# Reading an antibody interface with a MerR-type domain

The starting design is an antibody Fv modelled against a bacterial HTH MerR-type domain-containing protein, with loops from both chains gathered around one target helix and the loops beside it.

Target: MDQKQVFTTGEVAGLLHIHQTTVIDWAKKGFVKSYRTPGGHRRIEKESLLMFLHCHKMPIPAELESRNKPAENPALLEHRRPHIIR

Starting design: VH: QVQLVQSGAEVKKPGASVKVSCKASGYTFTRYLIHWVRQAPGQGLEWMGTILPKYGITNYAQKFQGRVSMTRDTSTSTVYMELSSLRYEDTAVYYCARELYTRGTDYSGPPGPHMGYWGQGTLVTVSS VL: QSVLTQPASVSGSPGQSITISCTGTSSDVGGFGGASWYQQHPGKAPKLMIYEDSKRPSGVSSRFSGSKSGNTASLTISGLQAEDEADYYCFSFLRIDLYVFGGGTKLTVL

Binder residues carry H: (heavy) or L: (light), and target residues have no prefix. Numbering is sequential along each chain.

H:L33, H:T50, H:L52 and H:I57 cover the helix at E47, L50, M51 and H54, while L:F32 and L:F93 meet the aromatic pair F31 and F52. Salt bridges join H:K54 to E65 and H:E99 to K57.

All structures and binding outcomes here are computational estimates, and none has been measured. Each mutant is made from the working design, the best so far, and its substitutions are kept only if it is predicted to bind better.

## The helix face and aromatic patch

Q: What follows from H:L33V with H:T102S?

A: A predicted loss. The valine keeps H54 and adds C55, the serine grazes K57, and H:Y55 picks up L50. These added contacts do not explain the result.

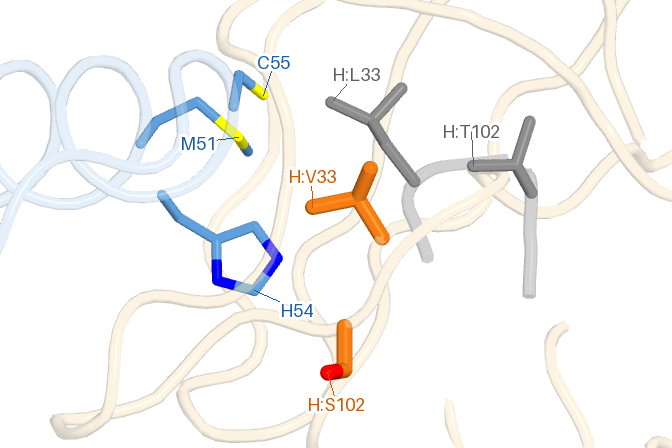
H:L33V and H:T102S near M51, H54 and C55, with old side chains gray, new ones orange and target residues blue. Only one of the repeated predictions is pictured each time, with dashes for its possible hydrogen bonds; the discussion ignores those that don't recur across predictions.

Q: How do H:I57L, H:G109H and L:F93M fare?

A: This mutant is predicted to bind worse. In a shifted pose, H:L57 keeps E47 but loses L50 and M51, L:M93 trades F31 and F52 for H56, and H:H109 finds no steady partner. Poorer coverage of two hydrophobic patches is a likely cause.

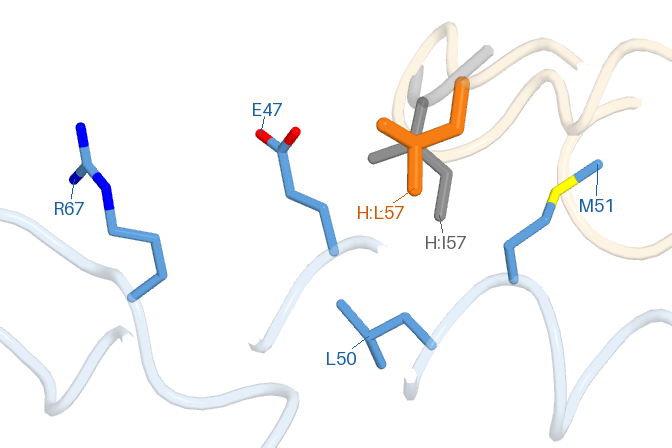
H:I57L beside E47, L50 and M51.

Q: What about H:L33Y, H:I57F and L:F32T?

A: A large predicted loss, with no reliable pose. The new rings may crowd the helix, and threonine is probably too small to replace phenylalanine against F31, F52 and H56.

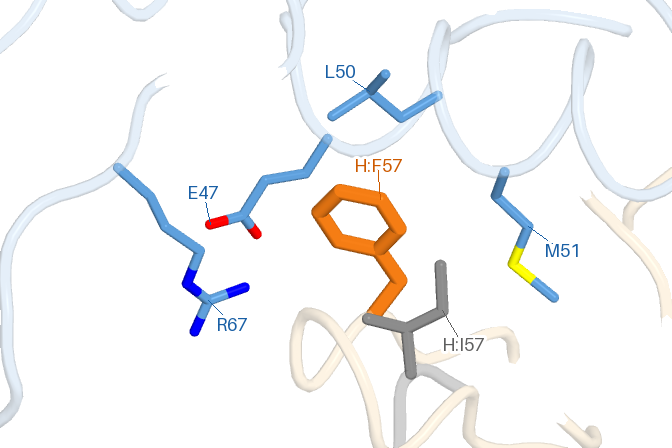
H:I57F with E47, L50, M51 and R67.

Q: What do H:L33R, H:P111S and L:F32W do together?

A: They are expected to reduce affinity. Arginine keeps H54 and reaches M51, which H:T50 loses. Serine exchanges proline's packing against H56 for hydrogen bonds to the C55 backbone, while tryptophan retains F31 and F52 but also loses H56. The new bonds may not repay the lost packing.

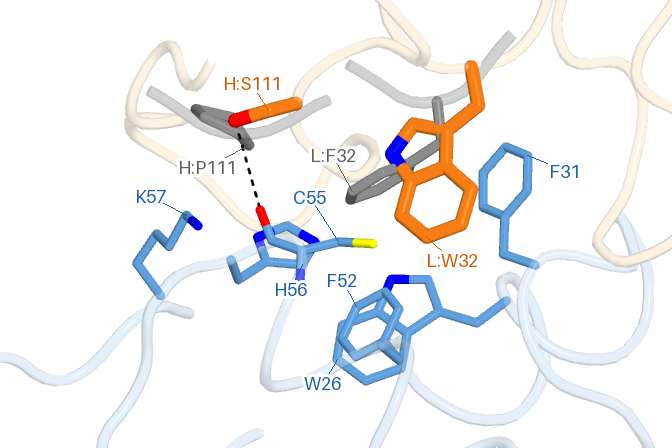
L:F32W and H:P111S among F31, F52, C55 and H56.

Q: Where do H:I57W, H:Y107L and L:G31F lead?

A: To a large predicted loss, without a dependable pose. Only H:I57 was closely packed beforehand, so tryptophan's bulk against the helix is a plausible, unproven cause.

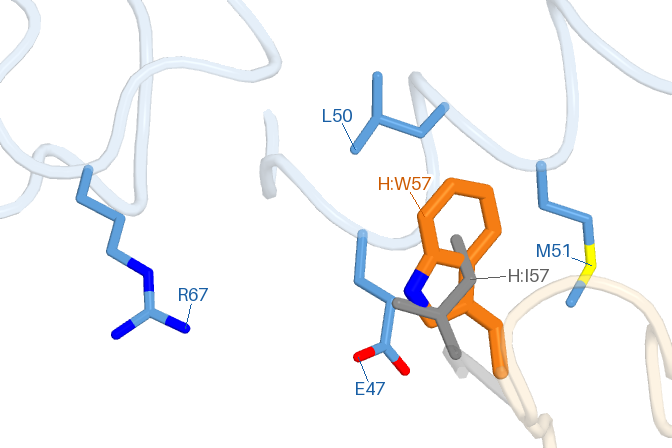
H:I57W beside E47, L50 and M51.

Q: And H:L33Y paired with H:I57P?

A: The pair is predicted to bind far worse, and its placement is uncertain. Both substitutions replace aliphatic side chains lying on the helix, and proline may also distort the binder's backbone.

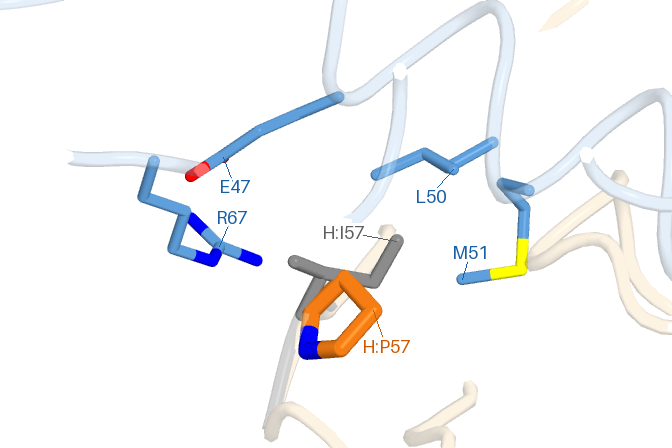
H:I57P laid onto the earlier pose, near E47, L50 and M51.

## Around the rim

Q: What comes of H:N59V, H:S108Y and L:F93L?

A: A weaker binder is expected. H:Y108 reaches W26 and M58, where serine only brushed K57, but the pose moves. H:V59 loses a faint M51 contact, L:L93 leaves F31 and F52, and L:I96 loses its backbone hydrogen bond to G30. Like methionine, leucine seems a poor substitute for the L:F93 ring.

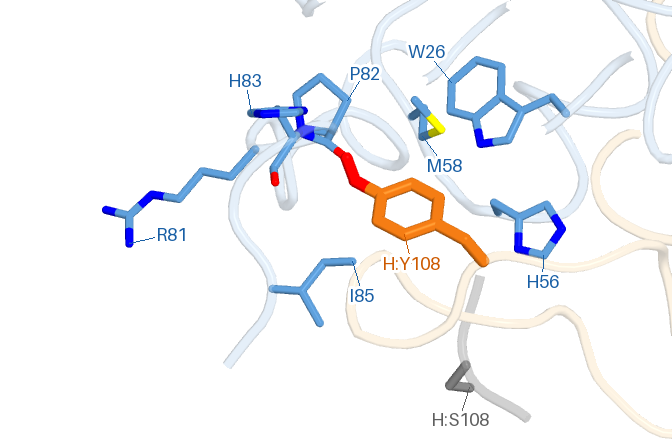
H:S108Y near W26 and M58, with the old binder laid onto the new pose.

Q: How does the design respond to H:Y55S and L:R95E?

A: With a large predicted loss and no trustworthy pose. Serine probably cannot reach E65, to which tyrosine hydrogen-bonds. Glutamate reverses the charge of a side chain resting on G30. Either could be responsible.

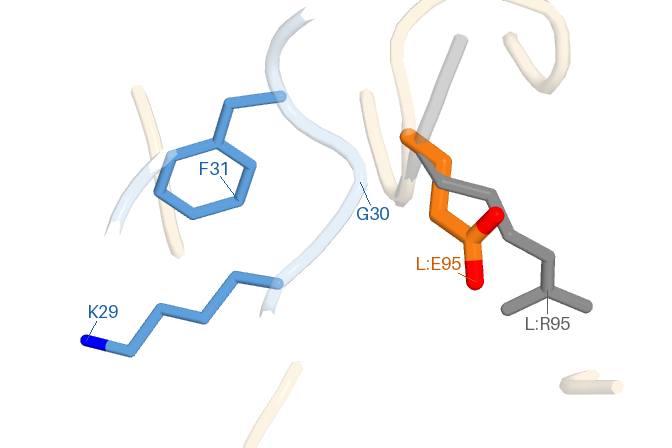
L:R95E beside K29, G30 and F31.

Q: What happens with H:P110D, L:G31I and L:L94Y?

A: The mutant is predicted to bind worse. Aspartate only skims C55, H56 and K57, forming no salt bridge. L:I31 loses a faint contact with F31, and L:Y94 remains marginal. Losing proline's rigidity may matter, but the contacts say little.

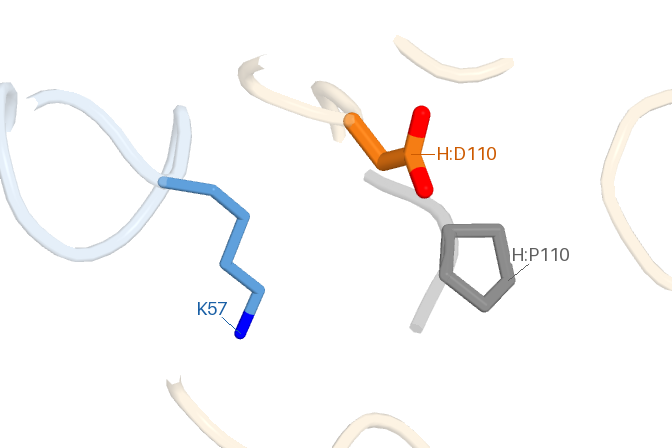
H:P110D near K57, with the old binder laid onto the new pose.

## Beside M51 and H54

Q: What is the effect of H:R31S, H:L52I and L:G31N?

A: A large predicted gain, and this becomes the working design. Isoleucine covers M51 and H54 as leucine did, while H:S31 and L:N31 give up glancing contacts with H54 and F31, respectively.

The bigger changes lie elsewhere. H:Y55 now packs against H54, H:N59 against M51 and H:Y107 against L16. In exchange, H:Y55 loses its packing on E65, H:I57 leaves M51, and H:E99 loses its hydrogen bond to H54. Isoleucine branches closer to the backbone and may seat the neighbouring loops differently, but no single substitution can be credited.

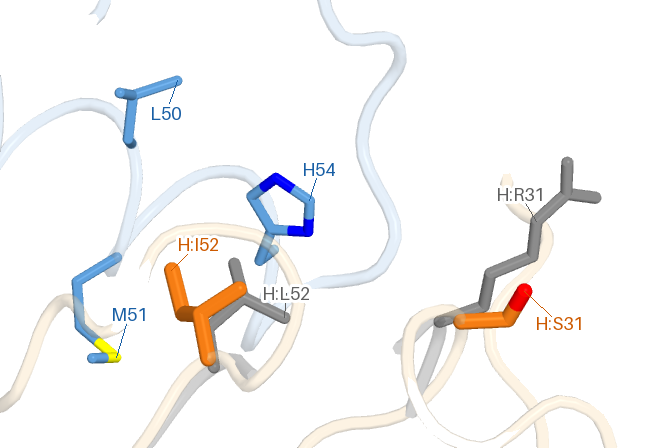
H:L52I and H:R31S near M51 and H54, with the old binder laid onto the new pose.

Q: What if the reversal H:I52L comes with L:R95W?

A: A much weaker binder is expected. Leucine still meets M51 and H54, but the pose shifts, H:Y55 stops packing against H54, and L:F32 loses M58. Tryptophan only brushes K29 and G30, whereas arginine rested on G30. Either substitution could account for the loss.

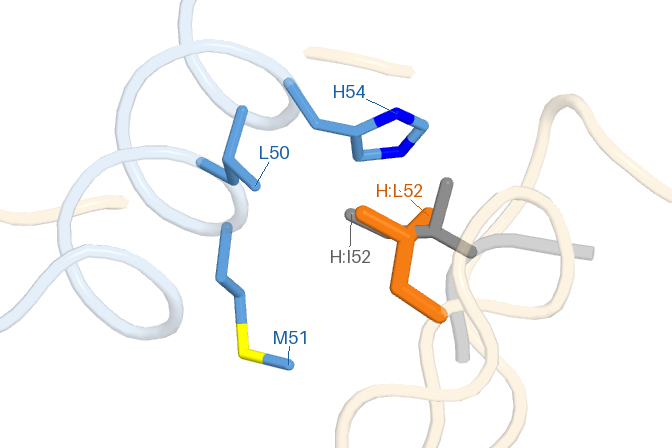
H:I52L beside L50, M51 and H54.

## CDR-H3 and the K57 loop

Q: How do H:L33K, H:I52V and H:Y107F compare with the working design?

A: They are expected to reduce affinity sharply, and no credible pose emerges. In the working design, H:Y107 nestles among L16, I18, W26, L53, M58 and P59, hydrogen-bonding to the P59 backbone. Phenylalanine may forfeit that bond, while lysine brings charge to the packing at H54 and C55, and valine offers the helix less surface.

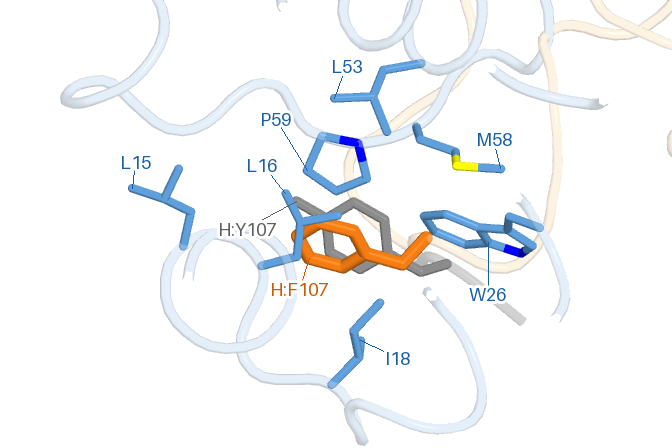
H:Y107F laid onto the earlier pose, among L16, W26, M58 and P59.

Q: What results from H:E99Q, H:T105Y and H:Y107G?

A: A large predicted loss. The pose moves, and glutamine swaps the K57 salt bridge for hydrogen bonds to the H54 and C55 backbone. H:Y105 gains a backbone bond to K57, but H:G107 loses all of the tyrosine's contacts. The new bonds apparently cannot offset the lost charge pair and packing.

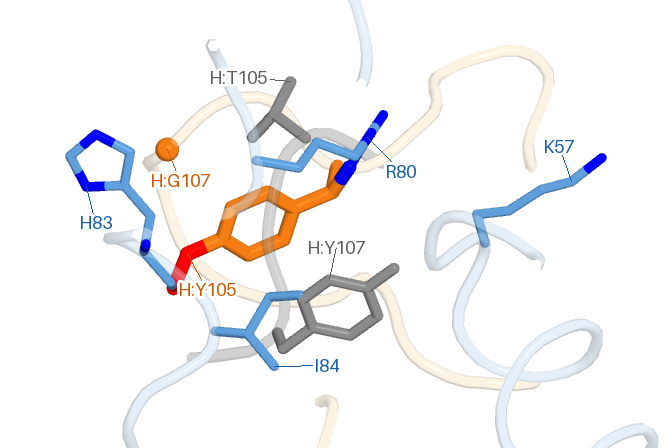
H:Y107G and H:T105Y near K57, H83 and I84, with the old binder laid onto the new pose.

Q: What about two leucines, H:Y55L and H:Y107L?

A: Predicted binding is about unchanged. H:L55 loses hydrogen bonds to H54 and E65, and H:L107 leaves the hydrophobic pocket for I84 in a shifted pose. That contact may compensate, though it hardly explains so even a result.

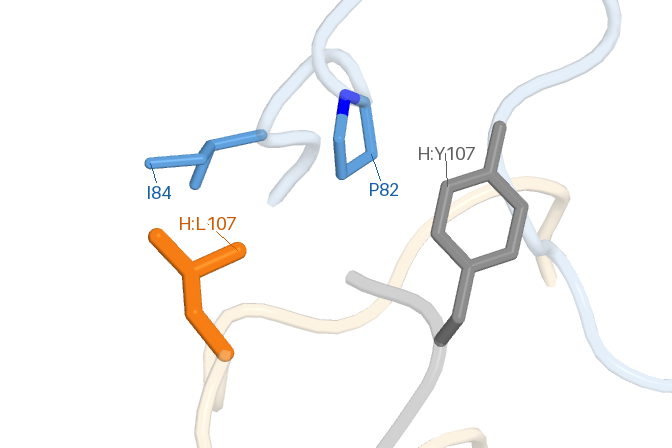
H:Y107L near P82 and I84, with the old binder laid onto the new pose.

Q: What do H:T105G and L:Y99L bring?

A: They are expected to enhance affinity, and both join the working design. Where threonine only grazed K57 and P59, glycine forms a backbone-to-backbone hydrogen bond with K57. L:L99 gives up tyrosine's contact with C55, while L:I96 gains F31 and F52. Smaller residues may let both loops settle closer. H:Y105 made a K57 backbone bond too, so that bond does not require glycine.

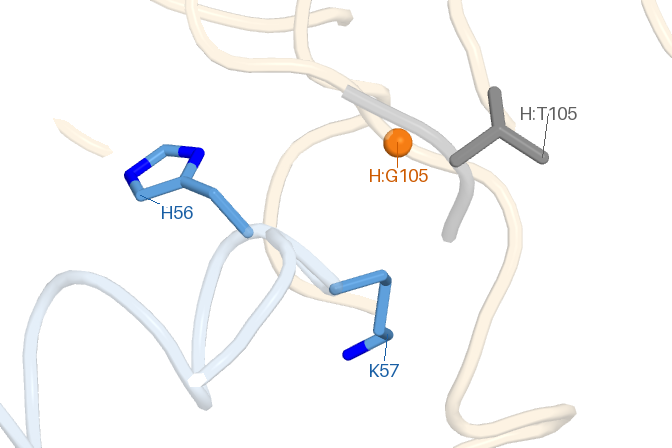
H:T105G near H56 and K57, with the old binder laid onto the new pose.

Q: How do H:E99L, H:Y101P and H:D106S turn out?

A: As a predicted loss. Leucine still lies against K57 but cannot pair with its charge. H:P101 and H:S106 shed faint contacts with K57 and P59, respectively, while H:P113 gains C55 and H56. The missing salt bridge is the likeliest cause, though it is not isolated.

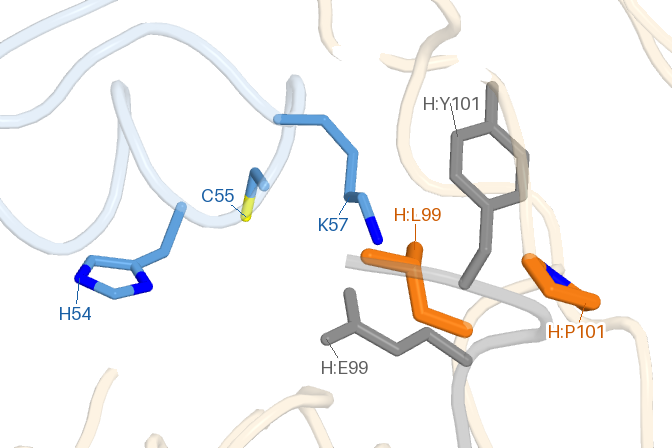
H:E99L and H:Y101P beside H54, C55 and K57.

## The whole interface

The best design carries H:R31S, H:L52I, H:T105G, L:G31N and L:Y99L. It is predicted to bind far better than the start, with a confidently modelled interface.

Final design: VH: QVQLVQSGAEVKKPGASVKVSCKASGYTFTSYLIHWVRQAPGQGLEWMGTIIPKYGITNYAQKFQGRVSMTRDTSTSTVYMELSSLRYEDTAVYYCARELYTRGGDYSGPPGPHMGYWGQGTLVTVSS VL: QSVLTQPASVSGSPGQSITISCTGTSSDVGNFGGASWYQQHPGKAPKLMIYEDSKRPSGVSSRFSGSKSGNTASLTISGLQAEDEADYYCFSFLRIDLLVFGGGTKLTVL

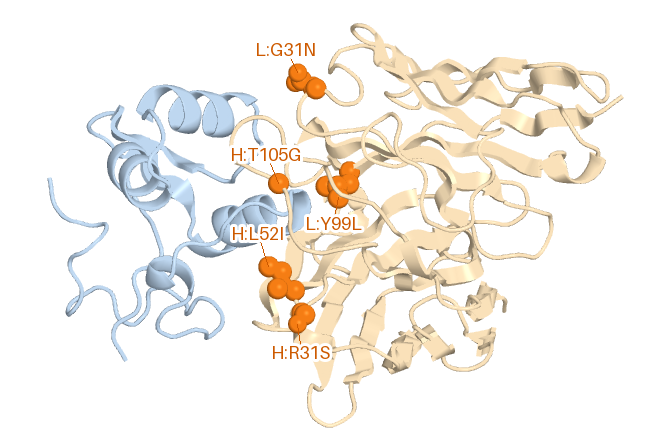
The final complex, with the target pale blue, the binder pale orange and side chains that differ from the start as orange spheres.

Since every mutant combines substitutions, preferences at single positions are inferences. Along the helix, the predictions favor medium aliphatic side chains: H:L33, H:I52 and H:I57. Against F31 and F52 they favor the rings of L:F32 and L:F93, supported by L:I96, with L:R95 on G30. K57 suits an acidic partner at H:E99 and a backbone bond from H:G105, while H:K54, never varied, pairs with E65. H:Y107 fills the hydrophobic pocket, although leucine there is tolerated alongside H:Y55L in another pose.

The predictions disfavor mutants that put rings or positive charges at H:L33, put rings or proline at H:I57, remove the light chain's phenylalanine packing, replace L:R95 or neutralize H:E99.